# Reshaping a minibinder for an Immunity protein 30 domain

The target is an Immunity protein 30 domain-containing protein, or possibly one domain of it.

Target sequence: MDSQLVDPYELQLRKALDKVLPDAYESLKTLDQMPIEIGMKVLGVLVNYACESQNITVITLARDAIKKIPLKWLTQYYPEVVNRSIDWADEWQYIRLLEVTREVAPELLKVFIDRGLFSENDEIHETAEYFRSKQS

Starting binder, 70 residues in three helices: MTEEEEREALKAEVEALRAEIRARFRARADEMRDEAKKRGYNPFEDSSIFDVGGDVADYFYVVLLNALDE

Predicted starting complex, target first:
């Protein structure tokens, strides 16, 4: 994570967050103290990056950032933010969503698995079946 | 055209090239996943194995975009 003066991928993430809330990257641990809609927009930026189809470096940075958010607040708002933020027809975003949810909010994983089980996209359905088989 | 308009036009061109390269790496990842299924590997356990080279290609575009914002 820490490298030199500036990590280009971290800078990219910081700039995206700053458009919603100045200095948001440094304020993630107190996101629960912000106006709810602002906090949800910040989380939405992070969820979009965490579920990117490509660039595991940016994906990992975003997932690590989500982990800094107070868990109670995250658990409460994560489902609504995900519903707004994910392209539910995109099978790469779907598998990334299940991966990040397993990592940061595993108690919510079943909700998203169940949604994929009803998908007419074969890849999404197969992904959901795999993750369901691992919950037991 | 103003200098700022020229900078924004250049940003748009860089973003378009970045999107094209990302699409090609995504198509490669799709191919690798399909090949893994044919070979009997489980492609869902660790999807990071399909992110081949995309980080490196994307890096230079991100650096360029950051520079254009300054």
């Amino acid at each position: 994570m820490d490298s030199q003066l500036v990590d280009p991928y971290e800078l990219q993430l910081r700039k995206a967050l700053d458009k919603v809330l100045p200095d948001a990257y440094e304020s993630l641990k107190t996101l629960d103290q912000m106006p709810i809609e602002i906090g949800m927009k910040v989380l939405g930026v992070l969820v979009n990056y965490a579920c990117e189809s490509q660039n595991i470096t940016v994906i990992t940075l975003a997932r690590d950032a989500i982990k800094k958010i107070p868990l109670k607040w995250l658990t409460q708002y994560y489902p609504e933010v995900v519903n707004r933020s994910i392209d539910w027809a995109d099978e790469w975003q779907y598998i990334r969503l299940l991966e990040v949810t397993r990592e940061v909010a595993p108690e919510l994983l079943k909700v998203f698995i169940d949604r994929g089980l009803f998908s007419e996209n074969d890849e999404i359905h197969e992904t959901a079946e795999y993750f369901r088989s691992k919950q037991s | 055209m103003t200098e700022e308009e020229e900078r924004e036009a250049l940003k748009a061109e860089v973003e378009a090239l970045r999107a094209e390269i990302r699409a090609r790496f995504r198509a490669r990842a799709d191919e690798m996943r399909d090949e893994a299924k044919k070979r009997g590997y489980n492609p869902f356990e660790d999807s990071s194995i399909f992110d081949v080279g995309g980080d490196v290609a994307d890096y230079f575009y991100v650096v360029l975009l950051n520079a254009l914002d300054e």

The site is mostly helical. It includes the target's P8, Y9 and Q12, a loop around Q54, a stretch from D90 to E99, and a helix bearing E123, E126, T127 and Y130.

All structures and binding effects here are computed predictions, and none has been measured. Each mutant changes the binder and is compared with the best design so far, the reference.

## 1. F25K

Problem: F25, in helix 1, only grazes target Q54. How would you describe the predicted impact of F25K on binding?

Solution: Positive, most likely. K25 rests against Q54, and the binder's F50 backbone gains a hydrogen bond to it, though R22 loses a salt bridge to target E52. A flexible, polar side chain probably suits this polar loop. K25 joins the reference.

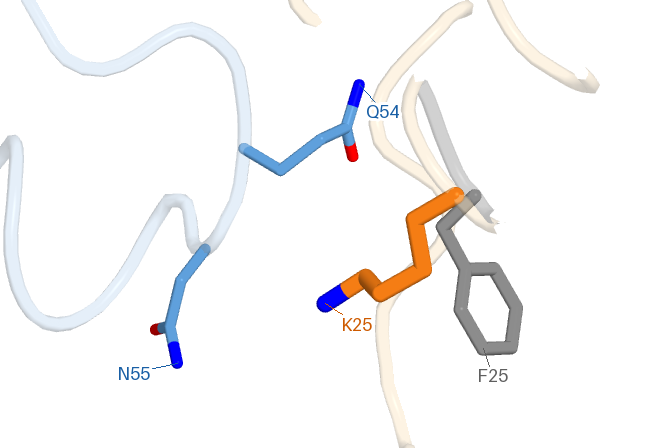
F25K near target Q54 and N55, with the old side chain gray, the new one orange and target residues blue. These views use one predicted model apiece and draw its polar contacts as dashes; the description keeps to bonds found in a majority of the models.

## 2. F44L and E45K

Problem: In the binder's loop, F44 lies against target I95, E126, T127 and Y130, while E45 brushes Y130. Are F44L and E45K together predicted to weaken binding?

Solution: Yes, greatly. L44 loses E126, and K45 still hardly reaches Y130. Leucine may fill the space less well than a ring, but this mutant cannot separate the two changes.

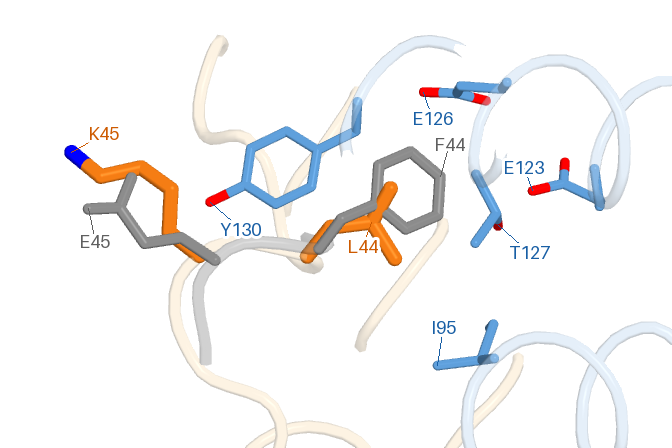
F44L and E45K beside target I95, E123, E126, T127 and Y130.

## 3. F44Y

Problem: F44 touches target I95, E126, T127 and Y130. Does F44Y make the modelled association less stable?

Solution: No, it is predicted to become more stable. Y44 keeps those contacts and hydrogen-bonds to target E123 and E126. Tyrosine apparently preserves the ring's fit while offering a hydroxyl to the acidic rim. Y44 is carried forward.

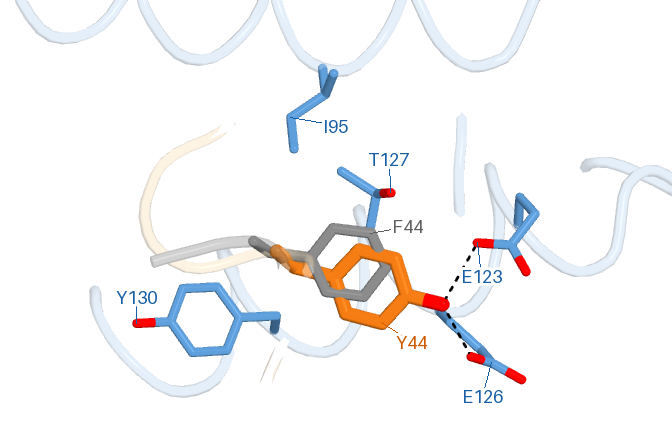
F44Y among target I95, E123, E126, T127 and Y130.

## 4. D51S

Problem: D51, in helix 2, touches target I56 and forms a salt bridge with R96. Is the D51S mutant a stronger predicted binder than the reference?

Solution: No, it is predicted to be weaker. S51 hydrogen-bonds to target Q54 and R96, but the charge pair and I56 contact disappear, as do bonds from the binder's F50 and V52 backbones to Q54. The new bonds probably fail to cover those losses.

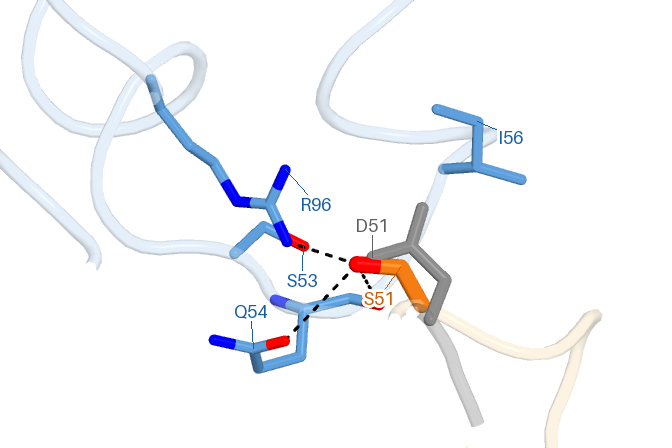
D51S near target S53, Q54, I56 and R96.

## 5. A29M and D51S

Problem: A29, in helix 1, touches target W92, and D51 meets I56 and R96. Is a mutant with A29M and D51S expected to gain or lose affinity?

Solution: It gains predicted affinity. M29 spans target W92 and Q54, S51 touches I56 and hydrogen-bonds to R96, and the binder's R22 engages E52 and Q54. Since D51S alone fares worse, methionine's longer reach likely supplies the gain. Both changes enter the reference.

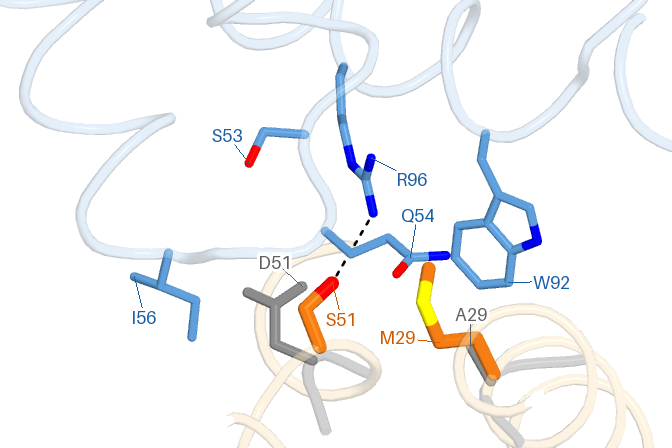
D51S and A29M with target S53, Q54, I56, W92 and R96.

## 6. M29E

Problem: M29 lies against target Q54 and W92. What impact should M29E have on predicted binding?

Solution: Negligible, most likely. E29 keeps both contacts, adding a hydrogen bond to Q54 and a salt bridge to target R96, while the binder's R26 loses its bridge to E91. These effects may cancel, and length may matter more here than charge. M29 stays.

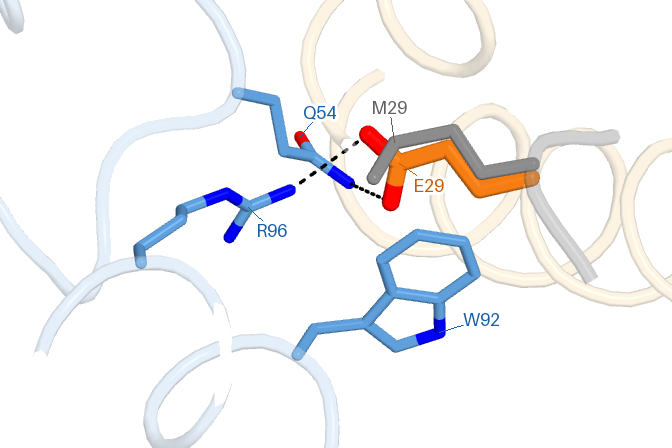
M29E beside target Q54, W92 and R96.

## 7. Y44T

Problem: Y44 nestles among target I95, T127 and Y130 and hydrogen-bonds to E123 and E126. Does Y44T weaken predicted binding?

Solution: Yes, in the model it does. T44 touches only Y130, and the binder's S47 loses contact with I95. Threonine has a hydroxyl too, but is presumably too short to deliver it to the glutamates.

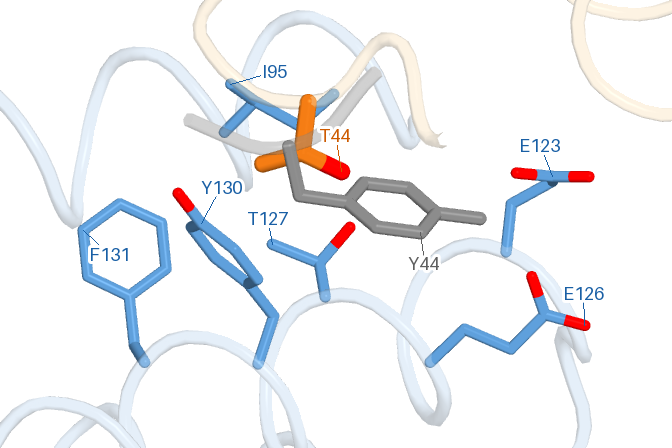
Y44T with target I95, E123, E126, T127, Y130 and F131.

## 8. E45R

Problem: Loop residue E45 now leans on target Y130. Does E45R make the computed association less stable?

Solution: No, predicted stability is about the same. R45 leans on Y130 too, so charge seems unimportant here. That points to F44L as the likelier cause of mutant 2's decline. The reference keeps E45.

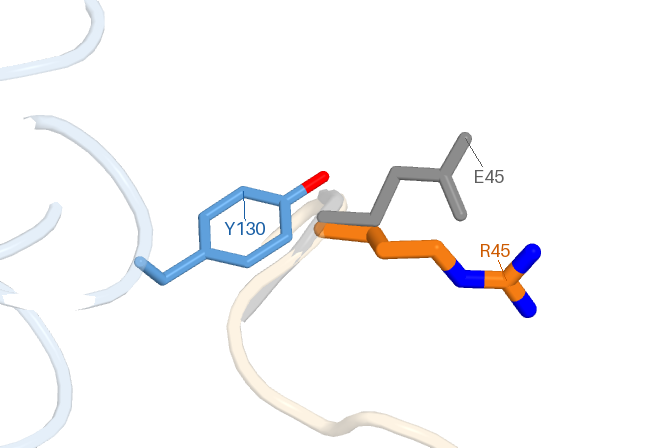
E45R beside target Y130.

## 9. Y44E

Problem: Y44 contacts target I95, T127 and Y130 as well as E123 and E126. Is the Y44E mutant expected to bind more strongly than the reference?

Solution: No, far more weakly by prediction. The model finds no reliable placement for the binder, so new contacts cannot be read. Removing the ring and putting a negative charge beside two glutamates plausibly costs both fit and electrostatics.

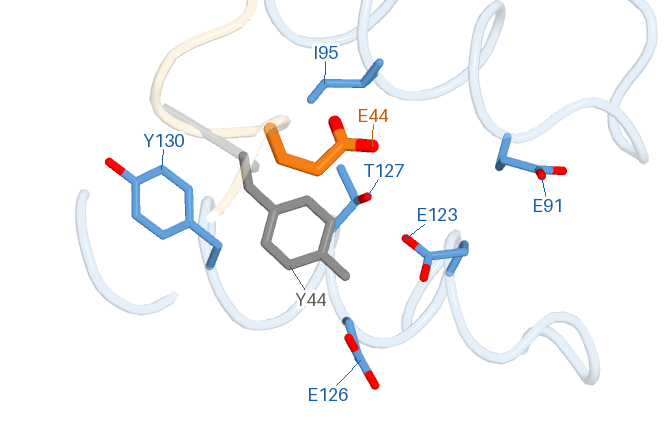
Y44E laid onto the reference's pose, near target E91, I95, E123, E126, T127 and Y130.

## 10. R33W and F50R

Problem: R33, in helix 1, forms salt bridges with target E91 and E123 and touches W92, as does F50 in helix 2. Do R33W and F50R together raise or lower predicted affinity?

Solution: Predicted affinity falls. W33 touches target W92 and I95 but cannot form the bridges, while R50 leaves W92 and pairs with E99. Either loss could be responsible.

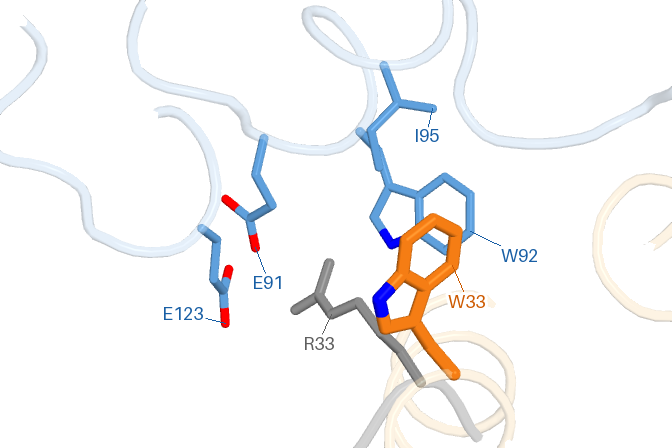
R33W near target E91, W92, I95 and E123.

## 11. Y44V

Problem: Y44 reaches from target I95 to E123, E126, T127 and Y130. How would you describe the modelled impact of Y44V on binding?

Solution: Negative, most likely. V44 touches only target Y130 and F131. Its resemblance to the threonine result suggests that a short, branched side chain lacks the reach, whether polar or not.

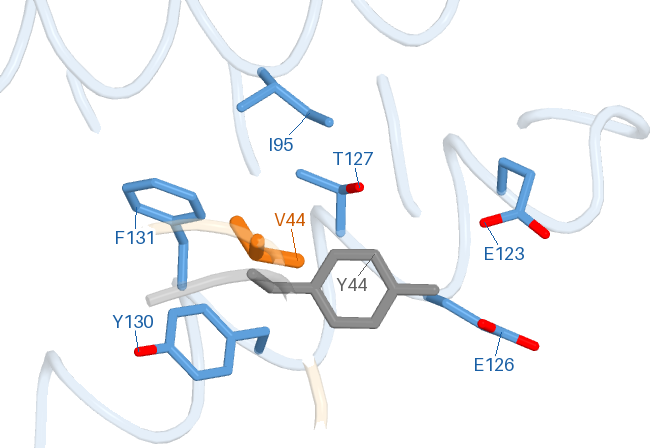
Y44V with target I95, E123, E126, T127, Y130 and F131.

## 12. R33L

Problem: R33 rests on target W92 and pairs with E91 and E123. Is R33L predicted to weaken binding?

Solution: Yes, severely, and the modelled binding arrangement becomes uncertain. Leucine offers the two glutamates no positive charge. Tryptophan lacks one too, but its broad surface, or the accompanying F50R, may have softened the loss in mutant 10.

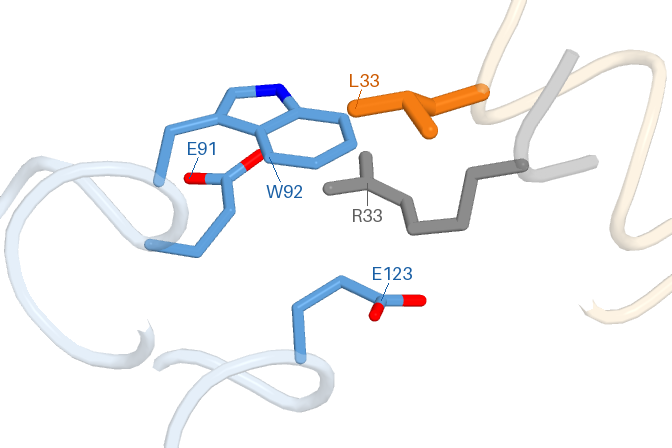
R33L laid onto the reference's pose, beside target E91, W92 and E123.

## 13. R18Y

Problem: R18, in helix 1, just skims target Y9 and Q12. Does R18Y make the predicted association less stable?

Solution: Yes, the modelled association is less stable. Y18 makes no lasting target contact, and the binder's D55 loses a hydrogen bond to target N55. These small differences do not clearly explain the result.

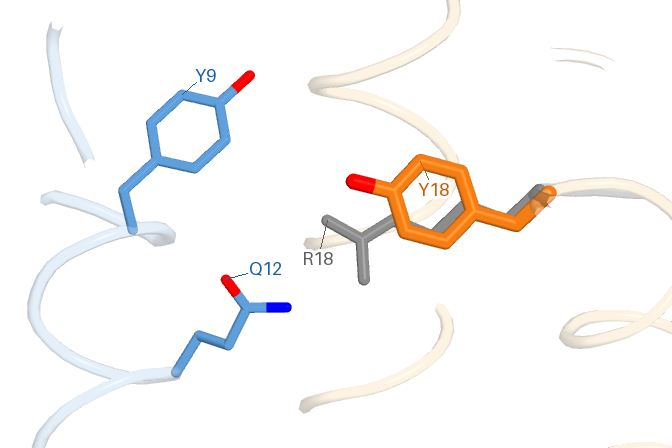
R18Y near target Y9 and Q12.

## 14. R22N and D30Y

Problem: In helix 1, R22 hydrogen-bonds to target Q54 and the E52 backbone. D30 hydrogen-bonds to target W92 and sits near the like-charged E91. Do R22N and D30Y make a stronger predicted binder?

Solution: No, a weaker one is predicted. N22 scarcely reaches Q54. Y30 keeps the W92 bond, but the binder's R26 loses contact with E91 and W92. Shortening one side chain or enlarging the other could be to blame.

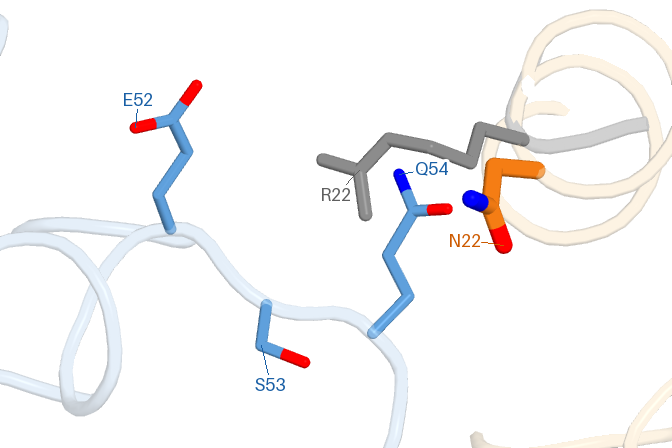
R22N beside target E52, S53 and Q54.

## 15. D30W

Problem: D30 hydrogen-bonds to target W92, close to negatively charged E91. Is the D30W mutant expected to gain or lose affinity?

Solution: It loses a great deal of predicted affinity. W30 lies against E91 and W92 without the hydrogen bond, and the binder's R22 and K25 lose their bonds to the target backbone. The bulky ring may shift helix 1, outweighing any relief from charge repulsion.

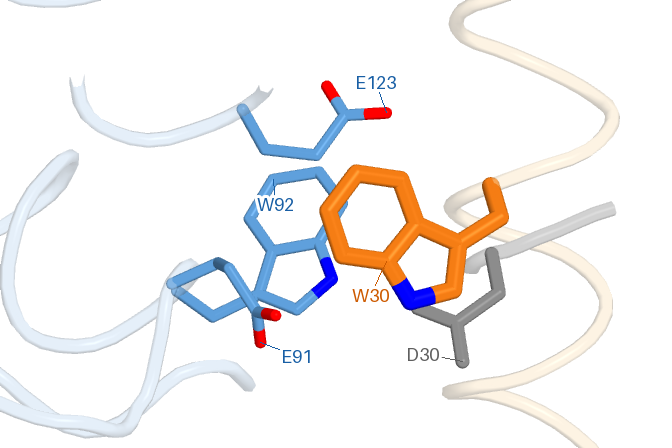
D30W near target E91, W92 and E123.

## 16. R22M and E45Y

Problem: R22 engages target E52 and Q54, while E45 touches Y130. What is the predicted impact of R22M with E45Y on binding?

Solution: Negative, most likely. M22 has no persistent target contact, and Y45 only brushes E99 and Y130. Both mutants lacking R22 fare worse, which hints that its hydrogen bonds matter, though neither isolates it.

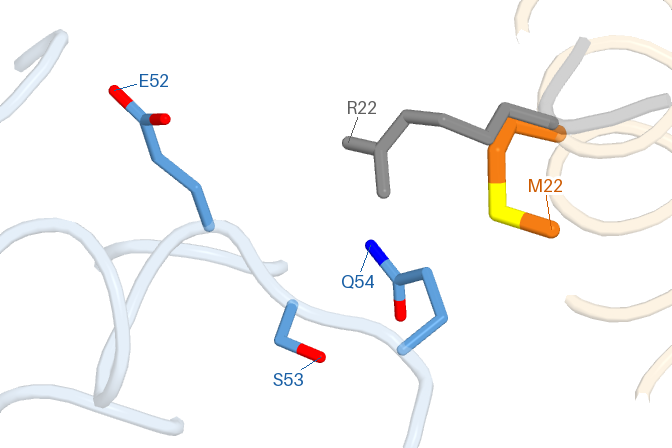
R22M beside target E52, S53 and Q54.

## What this target wants

The best design is mutant 5, carrying F25K, A29M, F44Y and D51S. It has a confidently modelled interface and is predicted to bind far better than the start.

Final sequence: MTEEEEREALKAEVEALRAEIRARKRARMDEMRDEAKKRGYNPYEDSSIFSVGGDVADYFYVVLLNALDE

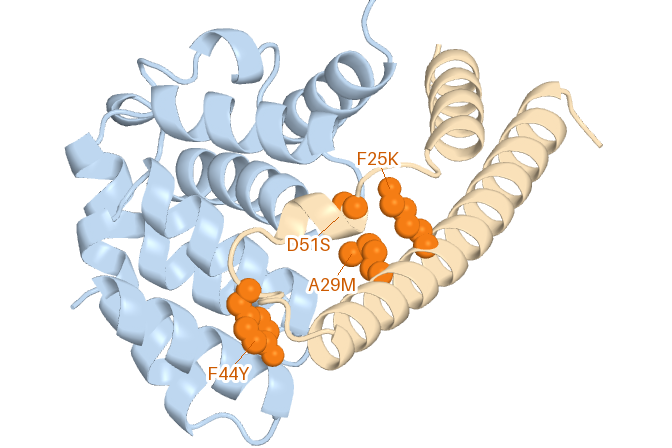
The final complex, with the target pale blue, the binder pale orange and side chains that differ from the start as orange spheres.

The predictions favor tyrosine at binder position 44, its ring against target I95, T127 and Y130 and its hydroxyl toward E123 and E126. They also favor arginine at 33, between target E91 and E123. The binder's R26 and K37 add further salt bridges to this acidic face.

Around target Q54 and W92, the predictions favor long side chains: lysine at 25, methionine or glutamate at 29, and probably arginine at 22. Serine at 51 appears acceptable alongside M29, but has no demonstrated benefit of its own. Position 45 tolerates either charge. Helix 3 covers target P8 and Y9 with Y59, V62 and V63, although no mutant tests them.

The changes to avoid, by these predictions, are short or acidic side chains at 44, leucine at 33, tryptophan at 30 and tyrosine at 18.